Scientist: Let's start with what is being bound. The target is a polymerase beta domain protein from an unclassified Candidatus Dependentiae bacterium, and the sequence may be one domain of it. Target sequence: MLYWQGVSFLKGFMMTKTPFLEEIKRRLVQSFDPVEIYLFGSYAWGNPTEESDLDLLILVDKLTQKQWEAQSQGYEVLFDLNISKDIVVFPKHEFELRSANTSSLFHKIKAKGVKIYARA
The binder is a 72-residue miniprotein. Starting design: QKEKSIREKFEFFIKFFNPENRKILKAAKDKIKTAEDLKKLKKELKNLSKRDKKFFDRVYELLLEEEKKENQ

Backbone model:
């Protein structure tokens, strides 16, 4: 009865955390104009708890500032939301190149991550 | 743009820890000269929440990468 653990945890997250997720998406879209946003880590493929962080990958067309500065912008934009989060900002093109390495985290995110936003 | 030291970059992220851990990390920041010092600092800190431990690791990985770029 555990074959749905990843799906069950994600579905449970969506039902209990939907207001946070919608607000997070809105703020990140406004701040970064991203190509895509992925949820990864325990909420995508693990056993999340109430104390688990939201692992967010924000894929942009290009970095207009150093990566650490872009990530700090993400934390600042979401600072007042009372939820733990880890934020990675990365160029979409480089993400695609690095995800070709089947042992990389980026490969795992592309294969098992949950795309919560995509630009039309 | 002039590079900031590893300590200065880490200091920016301290504000994102919970208030109790912010105080601990501010007291320790002067020990940080390299990314390796962050790794040592993590081992010295106790009772960090799971959230703060994970966030620390993300910051460590980011700053280690920045250090490698600066040393080329």
């Amino acid at each position: 009865m555990l074959y749905w653990q990843g799906v069950s945890f994600l579905k449970g997250f969506m039902m209990t955390k939907t207001p946070f997720l919608e607000e997070i998406k809105r703020r990140l879209v406004q701040s970064f104009d991203p190509v895509e946003i992925y949820l990864f880590g325990s909420y995508a493929w693990g056993n999340p708890t109430e104390e688990s962080d939201l692992d967010l990958l924000i894929l942009v067309d290009k970095l207009t500032q150093k990566q650490w500065e872009a990530q700090s912008q993400g934390y600042e934009v979401l600072f007042d939301l009372n939820i733990s989060k880890d934020i990675v900002v990365f160029p979409k093109h480089e993400f695609e190149l690095r995800s070709a390495n089947t042992s990389s985290l980026f490969h795992k995110i592309k294969a098992k991550g949950v795309k919560i936003y995509a630009r039309a | 743009q002039k590079e900031k030291s590893i300590r200065e970059k880490f200091e920016f992220f301290i504000k994102f820890f919970n208030p109790e851990n912010r105080k601990i990390l501010k007291a320790a920041k002067d020990k940080i000269k390299t990314a390796e010092d962050l790794k040592k600092l993590k081992k010295e800190l106790k009772n960090l929440s799971k959230r703060d431990k994970k966030f620390f690791d993300r910051v460590y990985e980011l700053l280690l990468e920045e250090e490698k770029k600066e040393n080329q």
Which part of the target matters here?

Colleague: The site centers on a target helix carrying Gln67, Trp68, Gln71, Ser72, Tyr75 and Glu76, with Lys66 just before it and Phe79 just after. Beside it are strand residues Asp55, Lys85, Asp86, Ile87 and Val88, plus Asp53 in a loop. So the surface offers aromatic rings, a cluster of acids and a few lysines. The starting design has no confidently predicted placement on it. Nothing here has been measured in a laboratory: the structures are predicted by a model, and each mutation is judged by how that model scores the interface.

Scientist: Take the first mutant, Arg51 to Gln, in the binder's helix 4. It removes a positive charge but keeps a polar side chain. What happens?

Colleague: Predicted binding is unchanged, so the working design stays as it is. Neither the arginine nor the glutamine has a reliable placement against the target. The contacts therefore can't say whether the charge matters here.

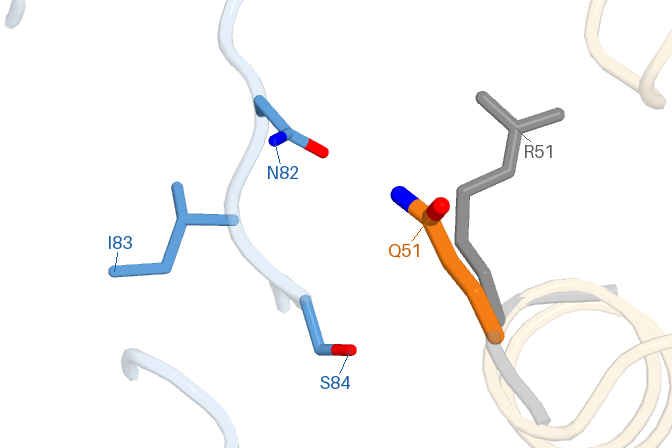
Close-up of Arg51 to Gln, with the old binder laid onto the new pose; the old side chain is gray, the new one orange, and target residues Asn82, Ile83 and Ser84 are blue. Throughout, dashed lines are the polar contacts of just the one model drawn; only those that persist from model to model count as bonds in the text.

Scientist: Next is Phe13 to Tyr in helix 1, which adds a hydroxyl to an aromatic ring.

Colleague: It is predicted to bind worse, and the mutation is not kept. Again, neither side chain is placed with confidence, so the model gives a verdict without a visible cause.

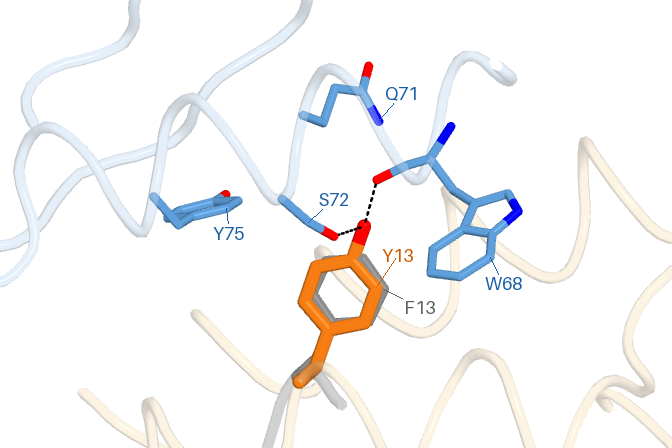
Close-up of Phe13 to Tyr, with target residues Trp68, Gln71, Ser72 and Tyr75.

Scientist: Then Glu65 to Tyr, in helix 4. An acid gives way to a large aromatic residue.

Colleague: The score calls it harmless but no help, and the glutamate stays. The old side chain has no dependable position. The new tyrosine makes only marginal contact with the target's Gln67 and Arg98, which may be why its extra bulk earns nothing.

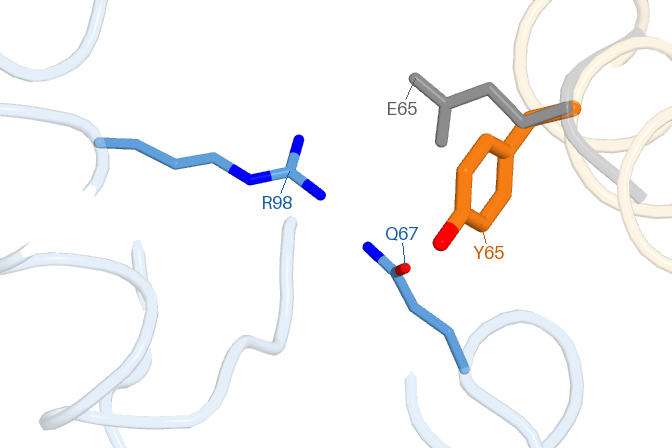
Close-up of Glu65 to Tyr, with target residues Gln67 and Arg98.

Scientist: Leu62 to Val, also in helix 4, trims a greasy side chain slightly.

Colleague: This mutant is far superior by the score, and it becomes the working design. Leu62 has no confident placement, whereas Val62 sits against the target's Gln67 and Trp68. Both residues are hydrophobic, so the gain can't be put down to greasiness alone. A smaller side chain may simply fit better at this spot, though the contacts don't prove it.

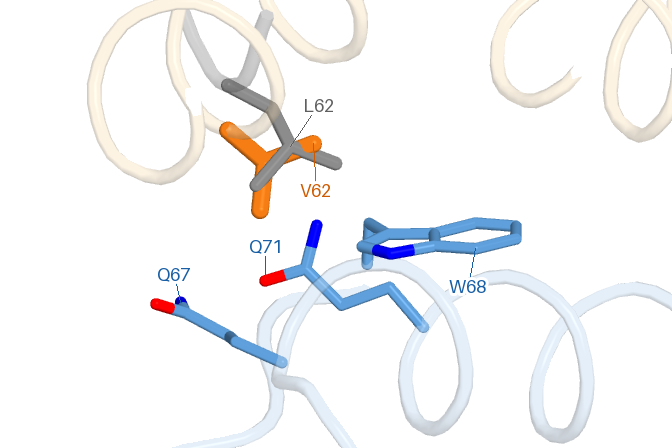
Close-up of Leu62 to Val, with target residues Gln67, Trp68 and Gln71.

Scientist: With Val62 in place, consider Glu66 to Asp in helix 4. The charge stays and the side chain gets shorter.

Colleague: Predicted binding is improved, and Asp66 is carried forward. The binder's Glu66 already touches the target's Lys66 and Trp68. Asp66 keeps the tryptophan contact and forms a salt bridge with Lys66, and the binder's Glu70 gains a salt bridge to that same lysine. Two acids paired with one lysine is a plausible reason for the better score.

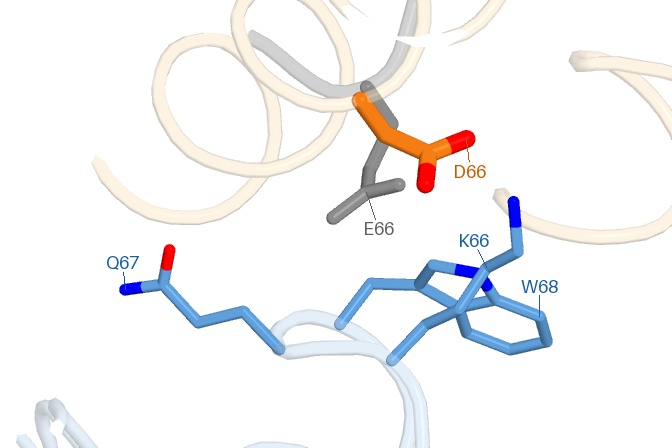
Close-up of Glu66 to Asp, with target residues Lys66, Gln67 and Trp68.

Scientist: Now Phe12 to Ile in helix 1, an aromatic ring exchanged for a branched aliphatic chain.

Colleague: The mutant scores above the working design and replaces it. The contact list barely changes, since both the phenylalanine and the isoleucine rest on the target's Trp68. Perhaps the smaller side chain fits better there, but the contacts alone don't account for the gain.

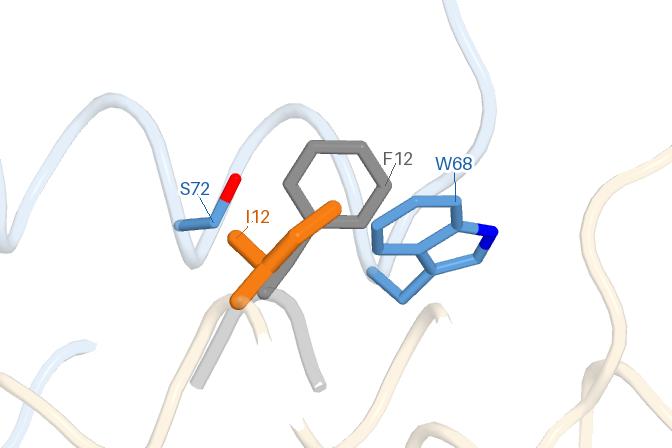
Close-up of Phe12 to Ile, with target residues Trp68 and Ser72.

Scientist: Phe16 to Val, one turn further along helix 1, also swaps an aromatic residue for a smaller aliphatic one.

Colleague: Here the mutation is predicted to be strongly harmful, and Phe16 stays. The phenylalanine lies against the target's Tyr75, Glu76 and Phe79; the valine keeps the first two and loses Phe79. It is probably too small to cover the same surface. The change also reaches further: the binder's Lys54 loses its salt bridges to the target's Asp55 and Asp86, keeping only a hydrogen bond to the backbone of Glu51 as a new contact. Binder residues Lys15 and Arg58 pick up contacts with Glu76 and Asp86, without rescuing the score.

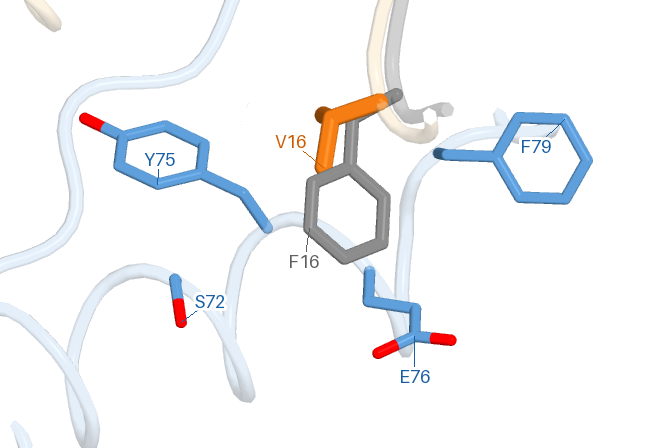
Close-up of Phe16 to Val, with the old binder laid onto the new pose and target residues Ser72, Tyr75, Glu76 and Phe79.

Scientist: Leu63 to Val, in helix 4, is another small trim of a hydrophobic residue, right beside Val62.

Colleague: It scores far below the working design, so Leu63 remains. The leucine packs against the target's Trp68, while the valine holds no lasting contact with the target. The likely reason is reach, as valine is the shorter side chain.

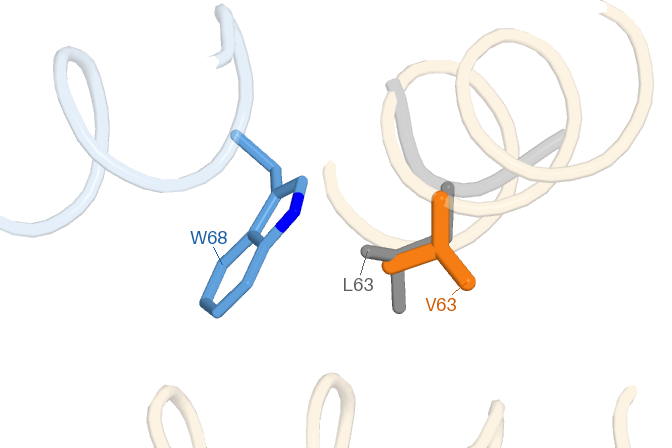
Close-up of Leu63 to Val, with target residue Trp68.

Scientist: What about Lys15 to Arg in helix 1, one positive charge for another?

Colleague: Predicted binding is unchanged, and the lysine is retained. Either residue forms a salt bridge with the target's Glu76. It seems that the positive charge is what counts at this position, more than the group that carries it.

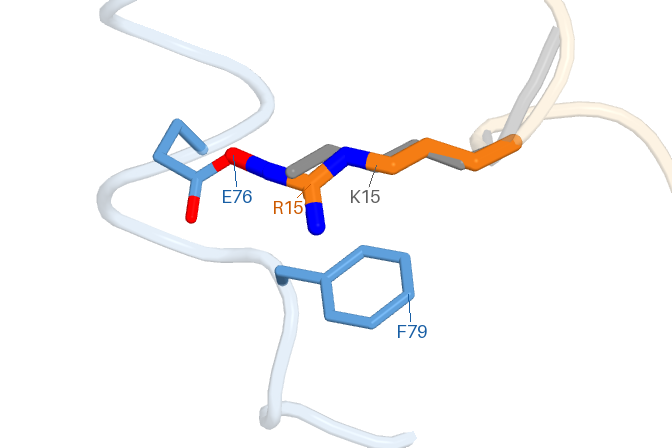
Close-up of Lys15 to Arg, with target residues Glu76 and Phe79.

Scientist: Back to position 12, this time Ile12 to Ala, which removes most of the side chain.

Colleague: The mutant is far inferior by the score, and Ile12 stays. The isoleucine's contact with the target's Trp68 goes, and the alanine has no confident placement at all. Alanine probably offers too little hydrophobic surface to hold the tryptophan.

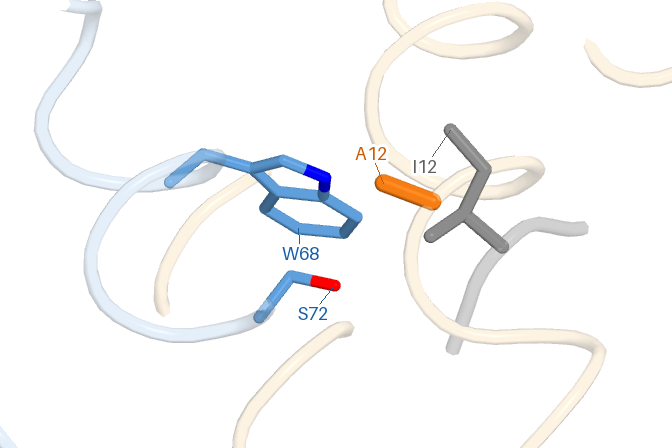
Close-up of Ile12 to Ala, with target residues Trp68 and Ser72.

Scientist: And position 16 again, as Phe16 to Arg? That brings in a long, positively charged side chain near the target's Glu76.

Colleague: It is predicted to bind much worse, and the working design keeps its phenylalanine. The contacts with Tyr75, Glu76 and Phe79 of the target give way to no reliable placement. A nearby acid evidently isn't enough; a charged side chain is presumably a poor substitute for a ring among aromatic neighbors.

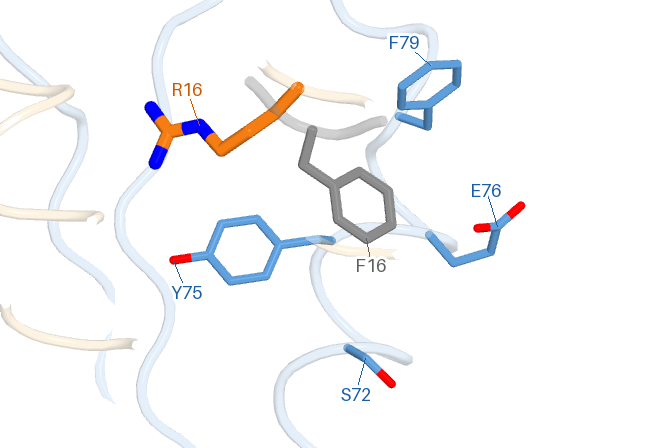
Close-up of Phe16 to Arg, with the variant laid onto the earlier design's pose and target residues Ser72, Tyr75, Glu76 and Phe79.

Scientist: Asp66 to Ala, in helix 4, takes away the acid and leaves a small neutral residue.

Colleague: Predicted binding is sharply reduced, so Asp66 is kept. Alanine still touches the target's Trp68 but can't form the salt bridge with Lys66, and that lost charge pairing is the likeliest local cause. Away from the mutation, the binder's Lys54 again loses its salt bridges to Asp55 and Asp86, and its Arg51 ends up near the target's Lys85, like charge beside like. How much each change costs can't be separated.

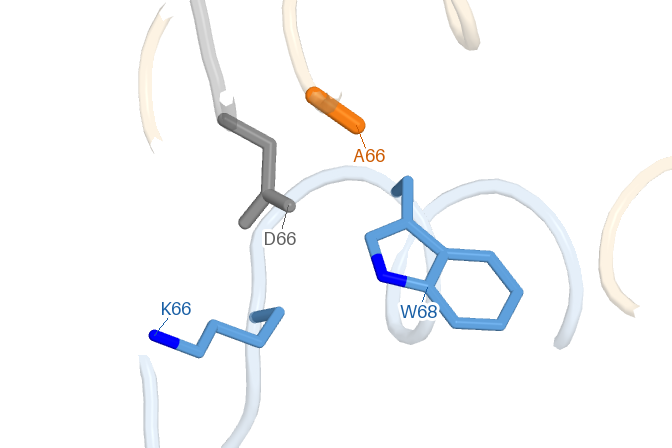
Close-up of Asp66 to Ala, with target residues Lys66 and Trp68.

Scientist: Phe16 to Leu is a milder change than the others at that position: still hydrophobic, and larger than valine.

Colleague: Even so, it scores far below the working design and is not adopted. Leucine touches the same three target residues as phenylalanine: Tyr75, Glu76 and Phe79. The local contacts therefore don't explain the drop, although leucine does lack an aromatic ring. What visibly changes is elsewhere, where the binder's Lys54 loses its salt bridges to the target's Asp55 and Asp86.

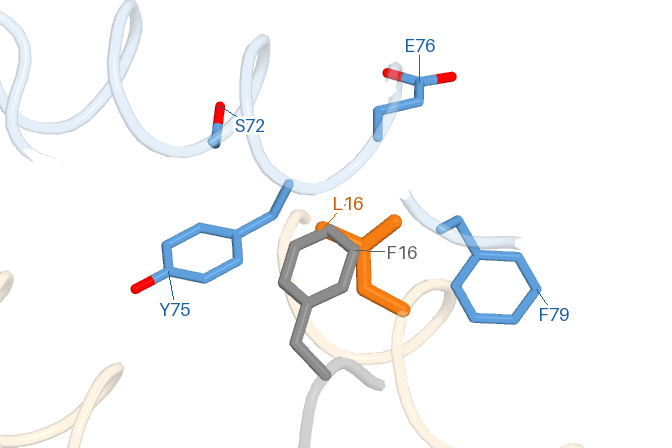
Close-up of Phe16 to Leu, with target residues Ser72, Tyr75, Glu76 and Phe79.

Scientist: Arg58 to Lys, in helix 4, again keeps the positive charge. Does it behave like position 15?

Colleague: No, this one is predicted to be strongly harmful, and Arg58 stays. The salt bridge to the target's Asp86 survives the swap, but the arginine's packing on Val88 is lost. Lys54 of the binder also lets go of Asp55 and Asp86. Charge alone appears insufficient here; the larger arginine may be needed to cover Val88 as well.

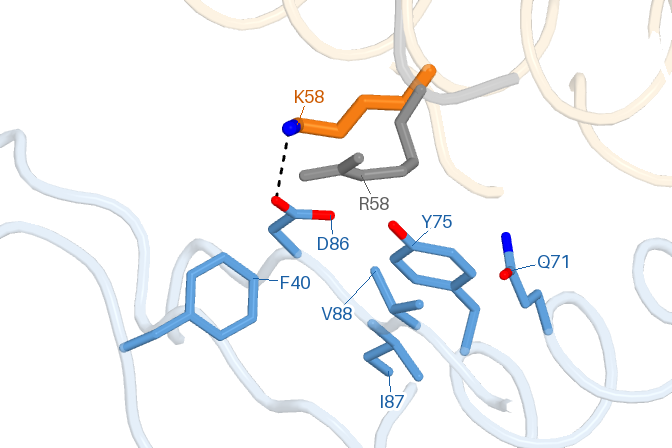
Close-up of Arg58 to Lys, with target residues Phe40, Gln71, Tyr75, Asp86, Ile87 and Val88.

Scientist: Position 13 now has a placed side chain to compare with. What does Phe13 to Ile do?

Colleague: The mutant is far inferior by the score, and the phenylalanine remains. Phe13 packs against the target's Trp68 and Ser72, while the isoleucine has no confident position. The aromatic ring's broad surface probably matters next to that tryptophan.

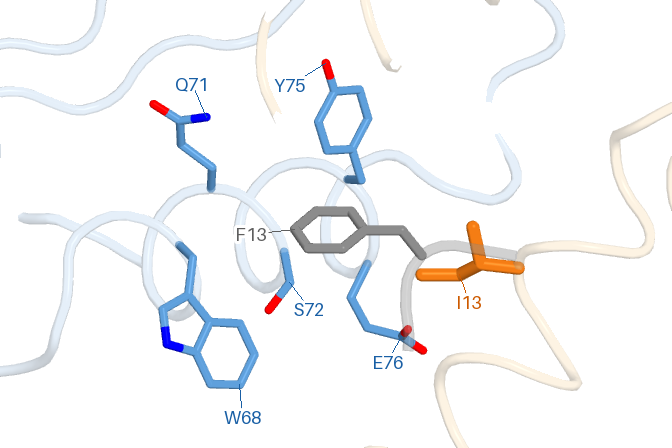
Close-up of Phe13 to Ile, with the variant laid onto the earlier design's pose and target residues Trp68, Gln71, Ser72, Tyr75 and Glu76.

Scientist: Leu63 to Gln keeps a side chain of similar length but makes it polar.

Colleague: It is predicted to bind much worse, and Leu63 stays. The contact with the target's Trp68 disappears and the glutamine isn't reliably placed. Polarity is the likely problem, since glutamine is a weaker hydrophobic partner for the tryptophan.

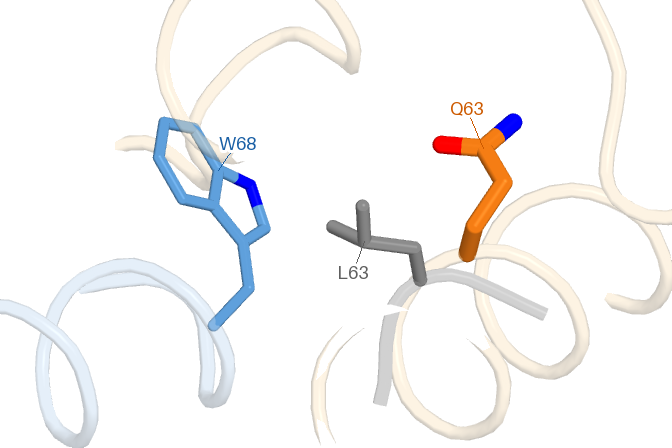
Close-up of Leu63 to Gln, with the variant laid onto the earlier design's pose and target residue Trp68.

Scientist: And Val62 to His, which puts a polar ring where the valine sits?

Colleague: The score drops a long way, so Val62 holds its place. Valine packs on the target's Gln67, Trp68 and Gln71. Histidine makes hydrogen bonds to Gln71, Tyr75 and the backbone of Ile87, yet gives up Gln67 and Trp68. Added hydrogen bonds apparently don't repay the lost hydrophobic contact. The binder's Lys54 also loses Asp55 and Asp86 in this mutant, so the histidine's local contacts aren't the whole story.

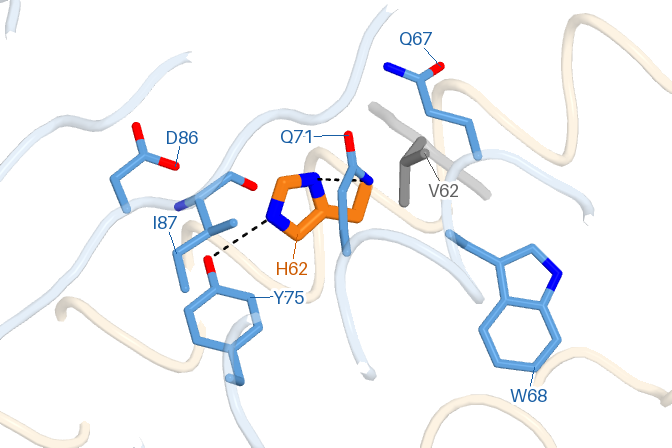
Close-up of Val62 to His, with target residues Gln67, Trp68, Gln71, Tyr75, Asp86 and Ile87.

Scientist: Ile12 to Val removes a single carbon from the side chain at position 12.

Colleague: This one is predicted to be harmless, with no gain, and isoleucine is retained. Both residues pack on the target's Trp68. A branched aliphatic side chain of either size seems to satisfy this position.

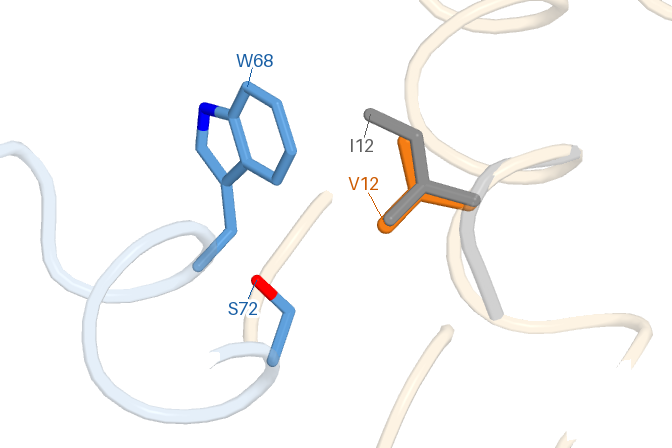
Close-up of Ile12 to Val, with target residues Trp68 and Ser72.

Scientist: So which design comes out best?

Colleague: The one carrying Leu62 to Val, Glu66 to Asp and Phe12 to Ile. It scores far above the start, and its interface is confidently predicted. Final design: QKEKSIREKFEIFIKFFNPENRKILKAAKDKIKTAEDLKKLKKELKNLSKRDKKFFDRVYEVLLEDEKKENQ

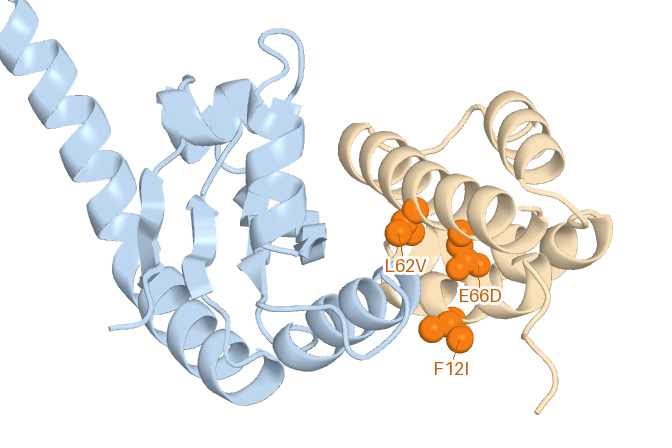
The whole final complex, with the target pale blue, the binder pale orange, and the side chains that differ from the start shown as orange spheres.

Scientist: What does this target want from a binder, then?

Colleague: The predictions favor a hydrophobic patch around the target's Trp68, framed by well-placed charges. In the binder, position 12 does best with isoleucine or valine; phenylalanine scores lower and alanine far lower. Position 62 favors valine over both leucine and histidine, while position 63 wants leucine, not valine or glutamine. So the right size differs even between neighbors.

Phenylalanine is favored at 13 and 16. At 16, valine, leucine and arginine all score far lower. At 13, isoleucine does too, and tyrosine also loses, though it was judged before the binder had a confident pose.

Scientist: And the charges?

Colleague: Near the target's Lys66, an acid is favored at position 66, with aspartate ahead of glutamate and alanine a poor replacement for aspartate. Glu3 and Glu70 also pair with that lysine in the final model, but neither was varied. Facing Glu76, lysine and arginine serve equally well at position 15. Facing Asp86 and Val88, position 58 favors arginine over lysine.

Lys54 bridges to the target's Asp53, Asp55 and Asp86, and several of the poorly scoring mutants lose its links to the last two. That makes it look important, but it was never mutated, and the loss could be a symptom as much as a cause. Arg51 pairs with Asp53 in the final model, yet its only mutation came before there was a confident pose, so its value remains open.

What the predictions advise against is polar, charged or undersized side chains against Trp68 and Tyr75, and giving up the acid that faces Lys66. They also warn against assuming that a similar residue is a safe swap: leucine for phenylalanine at 16 and lysine for arginine at 58 both look conservative, and both score far worse. Whether any of these designs truly binds is still unknown.